Reading mutations in a minibinder for an Acinetobacter SMI1/KNR4 family protein

The target is an SMI1/KNR4 family protein from Acinetobacter.

Target sequence: MVECISNSIGKALVEKGSSLNSFFKLSVNYDYGYNYDYALIVGEKYFILGGFVKNNCLYYYIYDDYVRVVPTILFDIEKYCLNNDMSFYIDNNQGGCLGVVFNPLNKIDYWYEKYLDEDVDVVEIVNNIINLEL

Starting binder: MSALDEAVAEAAETMSDKRRRRLENIVEQFREFRRQASGSDLPEWRAFFEQHLKQALAFYERRQKRRVFEALREE

A model of the two together, with the target as the first chain:
């Protein structure tokens, strides 16, 4: 579980001040979602299914009524550790970037696209992970 | 009432209040970005919003999803 600290990249940058590292600053320069409101609840903790790196930005798969993709800057991540049931994999949903996700999702090509398309086996696997970890 | 508003309303009939508000929020933000975009970088902005709509429409019928995406492209 990880606590939400902001609803948008822009607000997160203001709250963190000038402590941006070079990695995150590069992603902001391409950010047509800079002011996008992710409609998260600040102060609420969200379960993390996994994450990935795309275009020099870090993202989470979070559970918020369904599995969503959100930037990690929206959360307080300083001490988040990988779960022992997660593995590194190539995330084909995100165009072949490096990611980490709960087993056995790491072995399912396009698991997130299949999840969004309601593939019965993938949906069941995702729901089982969420129910065991919550 | 626009085709997008109608498609969103149809999809939202079976949504929880939280999911409906999120879907409506995405559409509202898309329209704001459209107004500000003035024709530049529009394909990338459309792809961004389409990705978020796809997530928000998880577990909805393919026909309902198609109506929303087709209506979004018409705006």
């Amino acid at each position: 579980m990880v606590e939400c600290i902001s609803n948008s990249i822009g607000k997160a940058l203001v709250e963190k001040g000038s402590s941006l590292n070079s990695f995150f600053k590069l992603s902001v320069n391409y950010d047509y979602g800079y002011n996008y409101d992710y409609a998260l609840i600040v102060g609420e903790k969200y379960f993390i299914l996994g994450g990935f790196v795309k275009n020099n930005c870090l993202y989470y798969y979070i559970y918020d009524d369904y599995v969503r993709v959100v930037p990690t800057i929206l959360f307080d991540i300083e001490k988040y550790c990988l779960n022992n049931d997660m593995s590194f994999y190539i995330d084909n949903n995100q165009g072949g970037c490096l990611g980490v996700v709960f087993n056995p999702l790491n072995k399912i090509d396009y698991w997130y696209e299949k999840y969004l398309d309601e593939d019965v086996d993938v949906v069941e696997i995702v729901n089982n992970i969420i129910n065991l970890e919550l | 009432m626009s085709a997008l508003d109608e498609a969103v309303a149809e999809a939202a009939e079976t949504m929880s209040d939280k999911r409906r508000r999120r879907l409506e929020n995405i559409v509202e933000q898309f329209r704001e970005f459209r107004r500000q975009a003035s024709g530049s970088d529009l394909p990338e902005w459309r792809a961004f919003f389409e990705q978020h709509l796809k997530q928000a429409l998880a577990f909805y019928e393919r026909r309902q999803k198609r109506r929303v995406f087709e209506a979004l492209r018409e705006e």

Every structure and every effect on binding described here comes from computation, not experiment.

Q: In the starting binder, Gln36 has no steady target contact and Trp45 rests on target Tyr32. Are Q36R and W45L together likely to strengthen binding?

A: Yes, likely, and this design becomes the incumbent, the best so far and the basis for further trials. Arg36 forms a salt bridge with target Asp31, Leu45 still meets Tyr32, and binder Ala58 gains contact with target Leu116. The new charge pair may help, but neither mutation is tested alone.

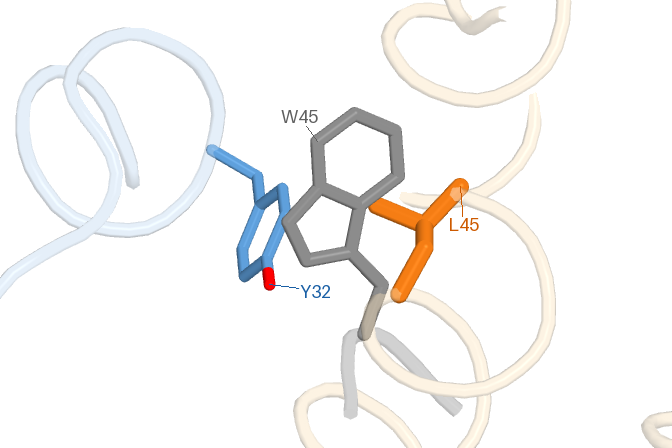
W45L beside target Tyr32, with the old side chain gray, the new one orange and the target blue. Only one of the repeated predictions is pictured each time, with dashes for its possible hydrogen bonds; the text counts only contacts that most of the models share.

Q: Binder Ala58, in a loop, touches target Leu116. Does A58K make the binder stick better?

A: No, predicted binding is far worse, and the binder cannot be placed with confidence. A long, charged side chain may fit poorly against this hydrophobic spot.

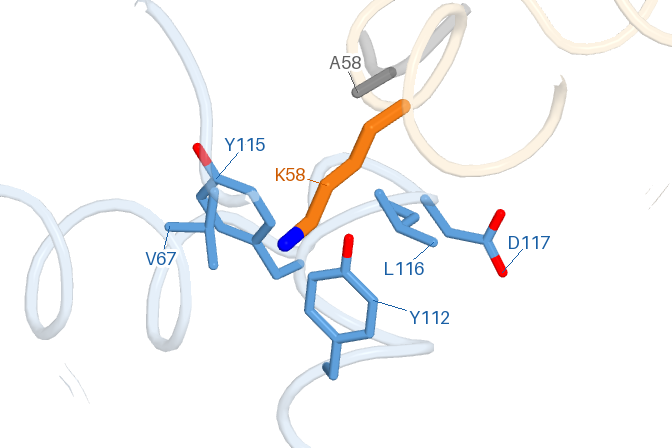
A58K laid onto the earlier pose, near target Tyr112, Tyr115 and Leu116.

Q: Next in that loop, Phe59 lies against target Tyr115, Glu118 and Val123. If F59G were made, would binding suffer?

A: No, predicted binding improves greatly, giving a new incumbent. Gly59 makes a backbone hydrogen bond to Glu118, while binder Gln55 and Ala56 come to rest on target Tyr66. Removing the ring, or adding glycine's flexibility, may let the neighboring helix settle closer.

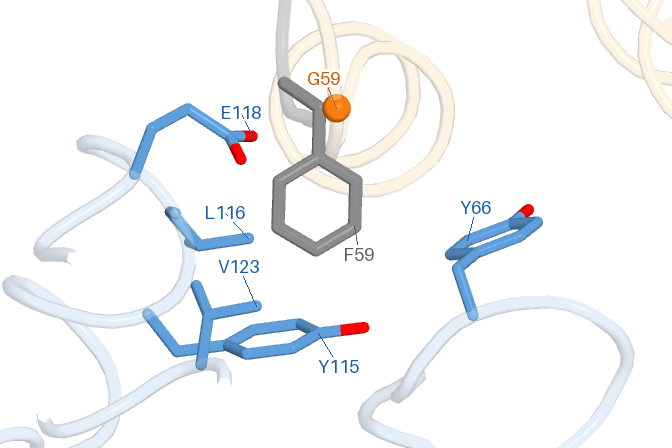
F59G with target Tyr115, Glu118 and Val123.

Q: Binder Ala56 touches target Tyr66, and Ala58 now touches target Tyr115. Is binding better after A56V and A58F, or not?

A: Better, by prediction, and both mutations join the incumbent. Val56 stays on Tyr66, while Phe58 reaches target Tyr66, Tyr115, Glu118 and Val123. Its ring plausibly covers much of the patch Phe59 left, though Val56 may share the credit.

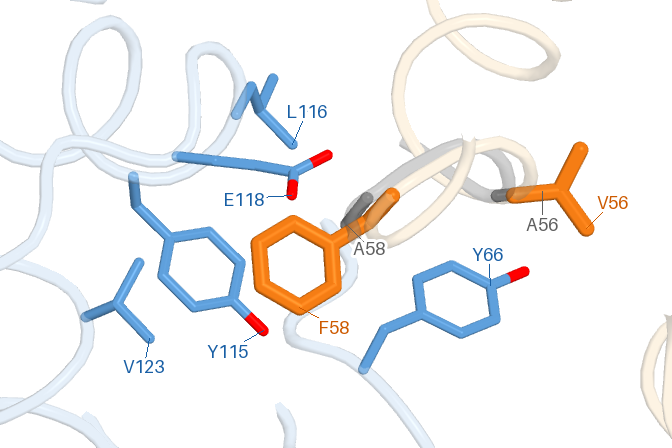
A58F and A56V with target Tyr66, Tyr115 and Val123.

Q: Binder Gln55 sits against target Tyr66, Tyr112 and Leu116 and hydrogen-bonds to the Val69 backbone. Is Q55E likely to strengthen binding?

A: No, it is probably neutral, so the incumbent stays. Glu55, similar in shape, keeps those contacts, touches target Arg68 and hydrogen-bonds to Tyr112. Binder Lys65 loses a hydrogen bond to the Leu116 backbone, perhaps offsetting the gain.

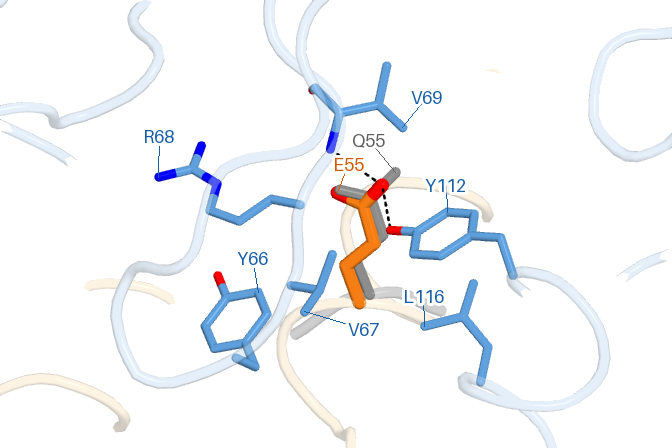
Q55E with target Arg68, Val69 and Tyr112.

Q: Binder Arg22 pairs with target Asp64, hydrogen-bonds to the Ala39 backbone, and touches Tyr66 and the like-charged Arg68. Does R22K give a tighter grip?

A: No, predicted binding stays roughly where it was. Lys22 no longer presses on Arg68, though their charges remain close. It keeps the other contacts, which suggests either positive side chain serves.

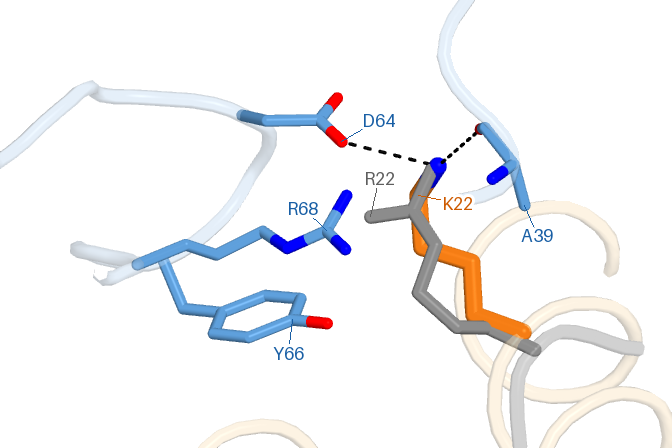
R22K with target Ala39, Asp64, Tyr66 and Arg68.

Q: Binder Arg35 has no lasting target contact, and Lys54 touches target Leu116. Would binding suffer with R35A and K54R?

A: No, it is expected to hold steady. Ala35 stays clear of the target, while Arg54 keeps Leu116 and adds salt bridges to target Glu113 and Asp117. If these are exposed, competition from water may leave them worth little.

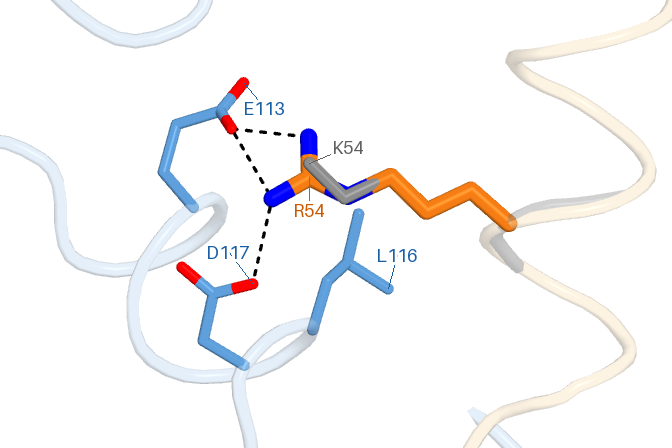
K54R with target Glu113, Leu116 and Asp117.

Q: Binder Asn25 only grazes target Asp37 and Ala39. Is binding better after N25L, or not?

A: Not better; the prediction is about unchanged. Leu25 leans on Asp37, but a charged partner probably offers leucine little reward.

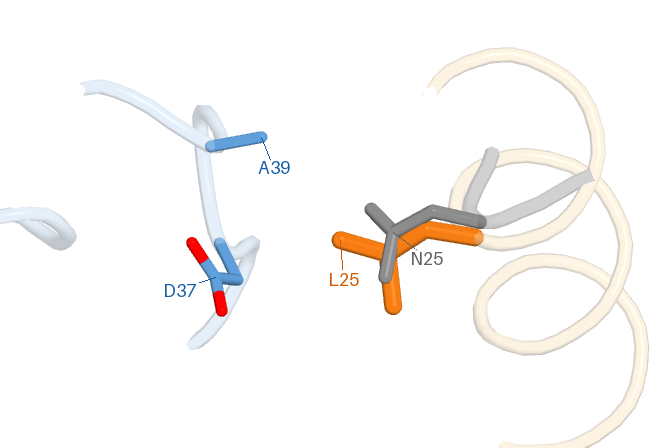
N25L with target Asp37 and Ala39.

Q: Binder Phe48 packs against target Tyr32 and Tyr36. Is F48L likely to strengthen binding?

A: No, it probably weakens it severely. Leu48 meets target Asp31 instead of the tyrosines, and the pose shifts, pulling binder Gln29 off target Asp37. The broad aromatic ring seems to anchor this region in a way leucine cannot.

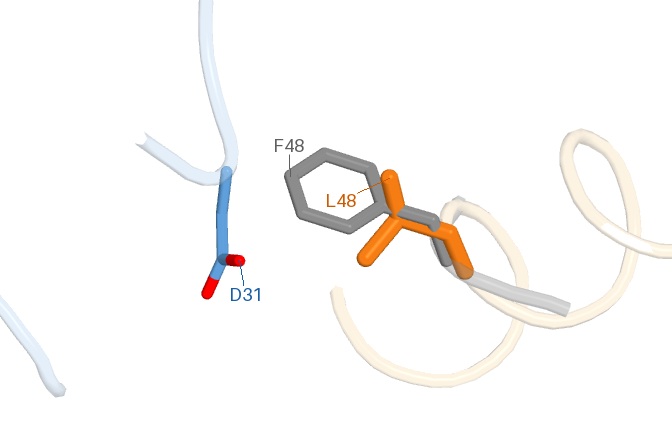
F48L near target Asp31, with the old binder laid onto the new pose.

Q: The incumbent still has Arg22 paired with target Asp64, and its Glu74 makes no steady contact. Do R22K and E74A improve the hold?

A: No, modelled binding is much the same. Lys22 again keeps the salt bridge, and Ala74 remains off the interface, so little changes where the proteins meet.

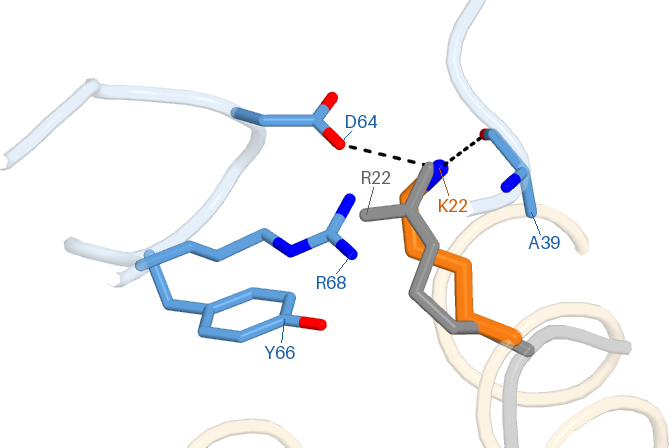
R22K with target Asp64, Tyr66 and Arg68.

Q: Binder Arg19 bonds to both the side chain and backbone of target Asp65 and touches Tyr66; Phe58 covers the patch around target Tyr115 and Val123. If R19N and F58K were made, would binding suffer?

A: Yes, it is predicted to suffer. Asn19 loses Asp65 and only brushes Tyr66. Lys58 keeps Tyr115, touches target Leu116 and pairs with Glu118, but leaves Tyr66 and Val123. Either mutation could be responsible, though lysine at 58 also fared badly earlier.

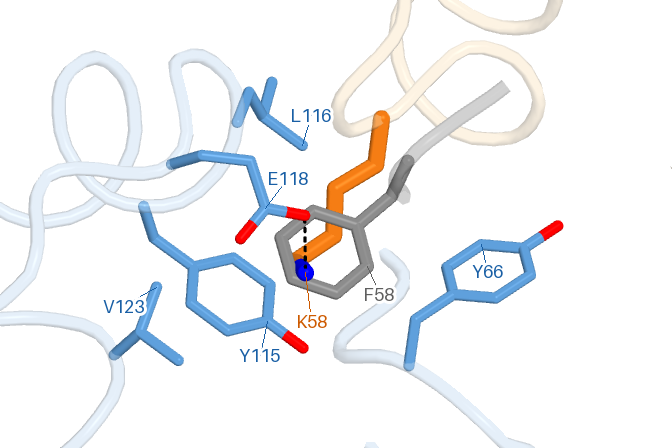
F58K with target Tyr66, Tyr115, Glu118 and Val123.

Q: Binder Lys18 forms a salt bridge with target Asp64. Is binding better after K18N, or not?

A: Not better, but computed to be about level. Asn18 makes no steady contact, so the bridge looks dispensable, perhaps because binder Arg22 also pairs with Asp64.

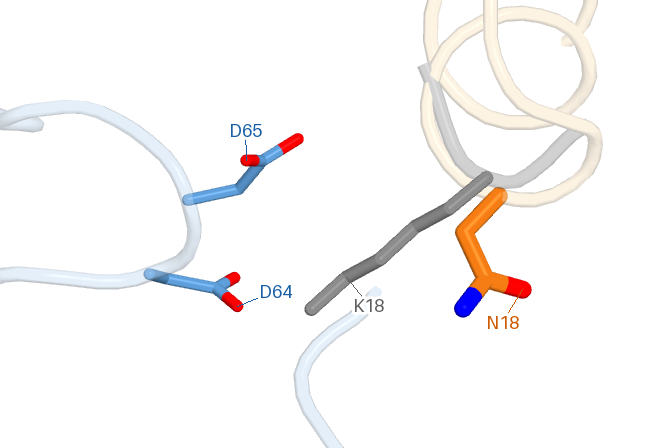
K18N with target Asp64 and Asp65.

Q: Binder Arg22 engages target Asp64 and Ala39, while Asn25 skims Asp37 and Ala39. Are R22K and N25L together likely to strengthen binding?

A: No, they are probably neutral, as each is alone. Leu25 rests on Asp37 and Ala39. Lys22 keeps its salt bridge but loses the Ala39 hydrogen bond, and binder Lys18 lets go of Asp64. This region appears to tolerate rearrangement.

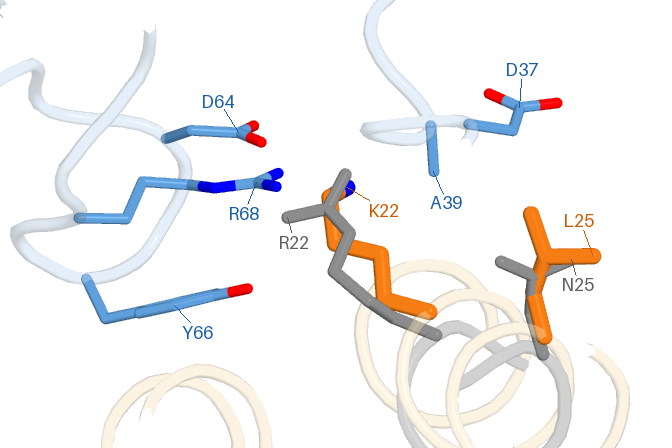
R22K and N25L with target Asp37, Ala39 and Asp64.

Q: Binder Phe48 lies on target Tyr32 and Tyr36, and Phe58 on target Tyr66, Tyr115, Glu118 and Val123. Do F48L and F58R make the binder stick better?

A: No, predicted binding falls sharply. Leu48 retains only Tyr32. Arg58 pairs with Glu118 and hydrogen-bonds to the Tyr115 backbone, but gives up Tyr66 and Val123. Since F48L alone causes a large drop, the share due to Arg58 is uncertain.

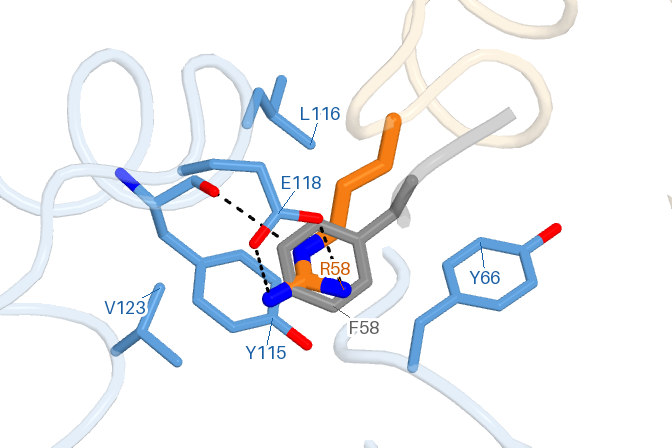
F58R with target Tyr66, Tyr115, Glu118 and Val123.

Q: Binder Gln29 touches target Tyr36 and Asp37 and hydrogen-bonds to the Asp37 backbone. Would binding suffer with Q29M?

A: Yes, it is expected to weaken. Met29 touches both residues but lacks glutamine's amide, and the lost hydrogen bond is the likely cost.

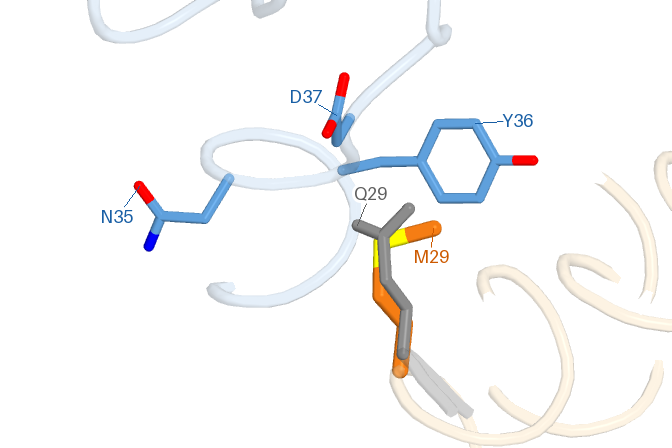
Q29M with target Tyr36 and Asp37.

Q: Binder Asn25 lightly touches target Asp37 and Ala39, and Gln55 reaches target Tyr66, Val69, Tyr112 and Leu116. Is binding better after N25F and Q55D, or not?

A: It is worse, by prediction. Phe25 lies on Asp37 and Ala39, while Asp55 keeps only Tyr66. Glutamate was tolerated at 55, so aspartate's shorter reach is a likelier problem than its charge, though Phe25 may contribute.

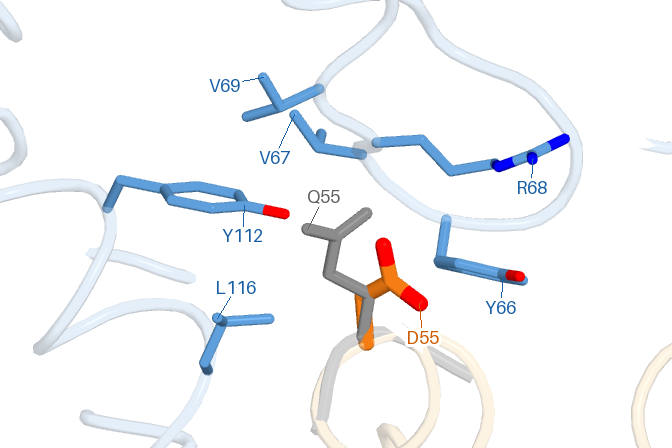
Q55D with target Tyr66, Val69, Tyr112 and Leu116.

Q: Binder Gln55 hydrogen-bonds to the backbone of target Val69, and the terminal Glu75 has no steady partner. Are Q55E and E75A likely to strengthen binding?

A: No, they are probably neutral. Glu55 again keeps the Val69 bond and adds one to target Tyr112. Ala75 stays off the interface and seems to matter little.

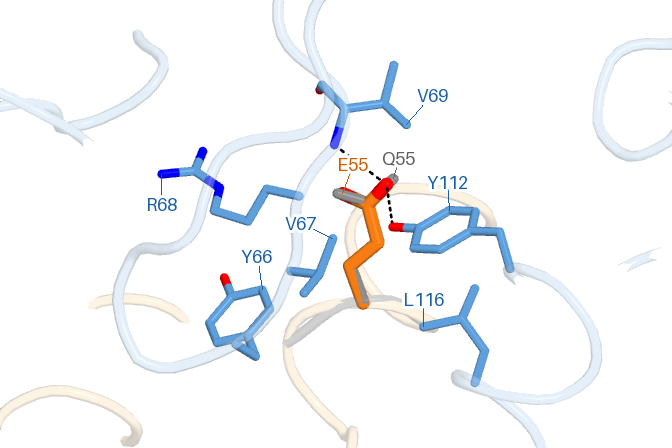
Q55E with target Arg68, Val69 and Tyr112.

Q: Binder Gln29 and Gln55 hydrogen-bond to the target backbone at Asp37 and Val69, respectively. Do Q29I and Q55I tighten the hold?

A: No, predicted binding is far worse, and no reliable placement emerges. Isoleucine's branched, nonpolar side chain can make neither bond, which may explain the result, but the two effects cannot be separated.

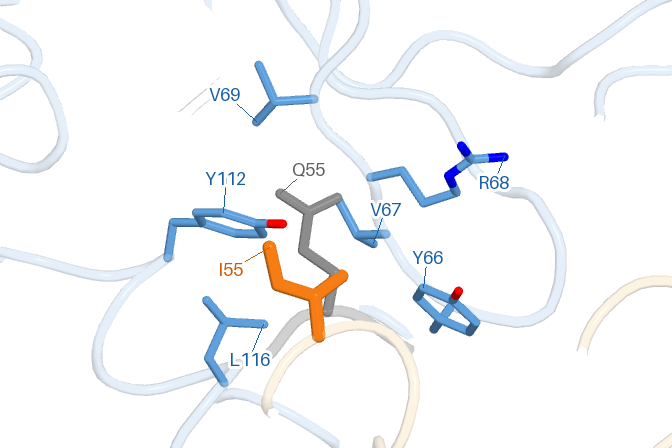
Q55I with target Tyr66, Val69 and Tyr112.

Q: Binder Arg19 forms a salt bridge with target Asp65, and Phe49 rests on target Tyr36. If R19Y and F49V were made, would binding suffer?

A: Yes, and heavily, according to the prediction. Tyr19 hydrogen-bonds to Asp65 and touches Tyr66 but cannot form the salt bridge. Val49 loses steady contact, and binder Gln29 comes off target Asp37. Both the lost charge and the lost ring are plausible causes.

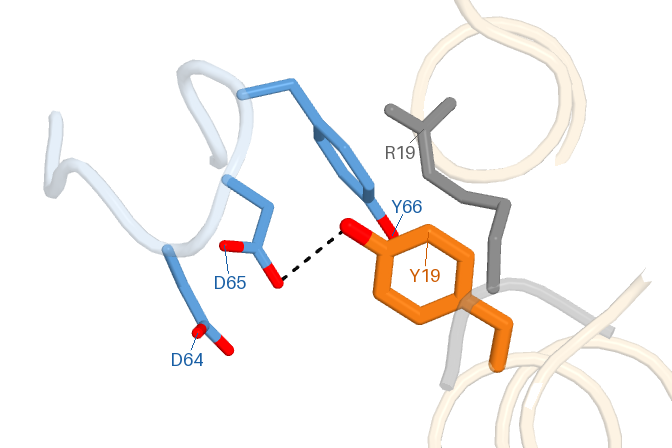
R19Y with target Asp64, Asp65 and Tyr66.

The best design overall is the incumbent from the fourth trial. It carries Q36R, W45L, A56V, A58F and F59G, and is predicted to bind far better than the start, with a confidently modelled interface.

Final binder: MSALDEAVAEAAETMSDKRRRRLENIVEQFREFRRRASGSDLPELRAFFEQHLKQVLFGYERRQKRRVFEALREE

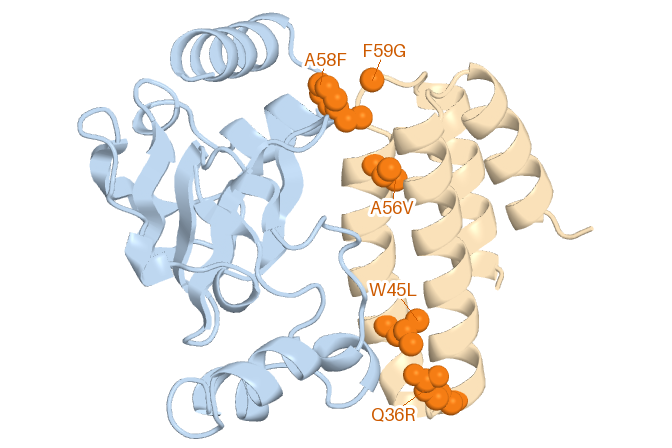
The final complex, with the target pale blue, the binder pale orange and the side chains that differ from the start as orange spheres.

The predictions favor a binder that covers two tyrosine-rich target patches. At target Tyr32 and Tyr36, the clearest need is the ring of binder Phe48, surrounded by Phe33, Leu45, Phe49 and His52. At target Tyr66, Tyr115 and Val123, they favor glycine at binder position 59, with Phe58 and Val56 beside it.

They also favor polar side chains long enough to reach the target backbone: glutamine at binder position 29, and glutamine or glutamate at 55. Positive binder residues face the target's aspartates, with arginine or lysine at 22 for Asp64 and, on evidence from paired mutations only, Arg19 for Asp65 and Arg36 for Asp31.

The predictions argue against leucine at 48, phenylalanine at 59, a positive charge at 58, and nonpolar replacements for Gln29, and less certainly against a short or nonpolar side chain at 55. Extra salt bridges at 54 and leucine at 25 bring no predicted gain.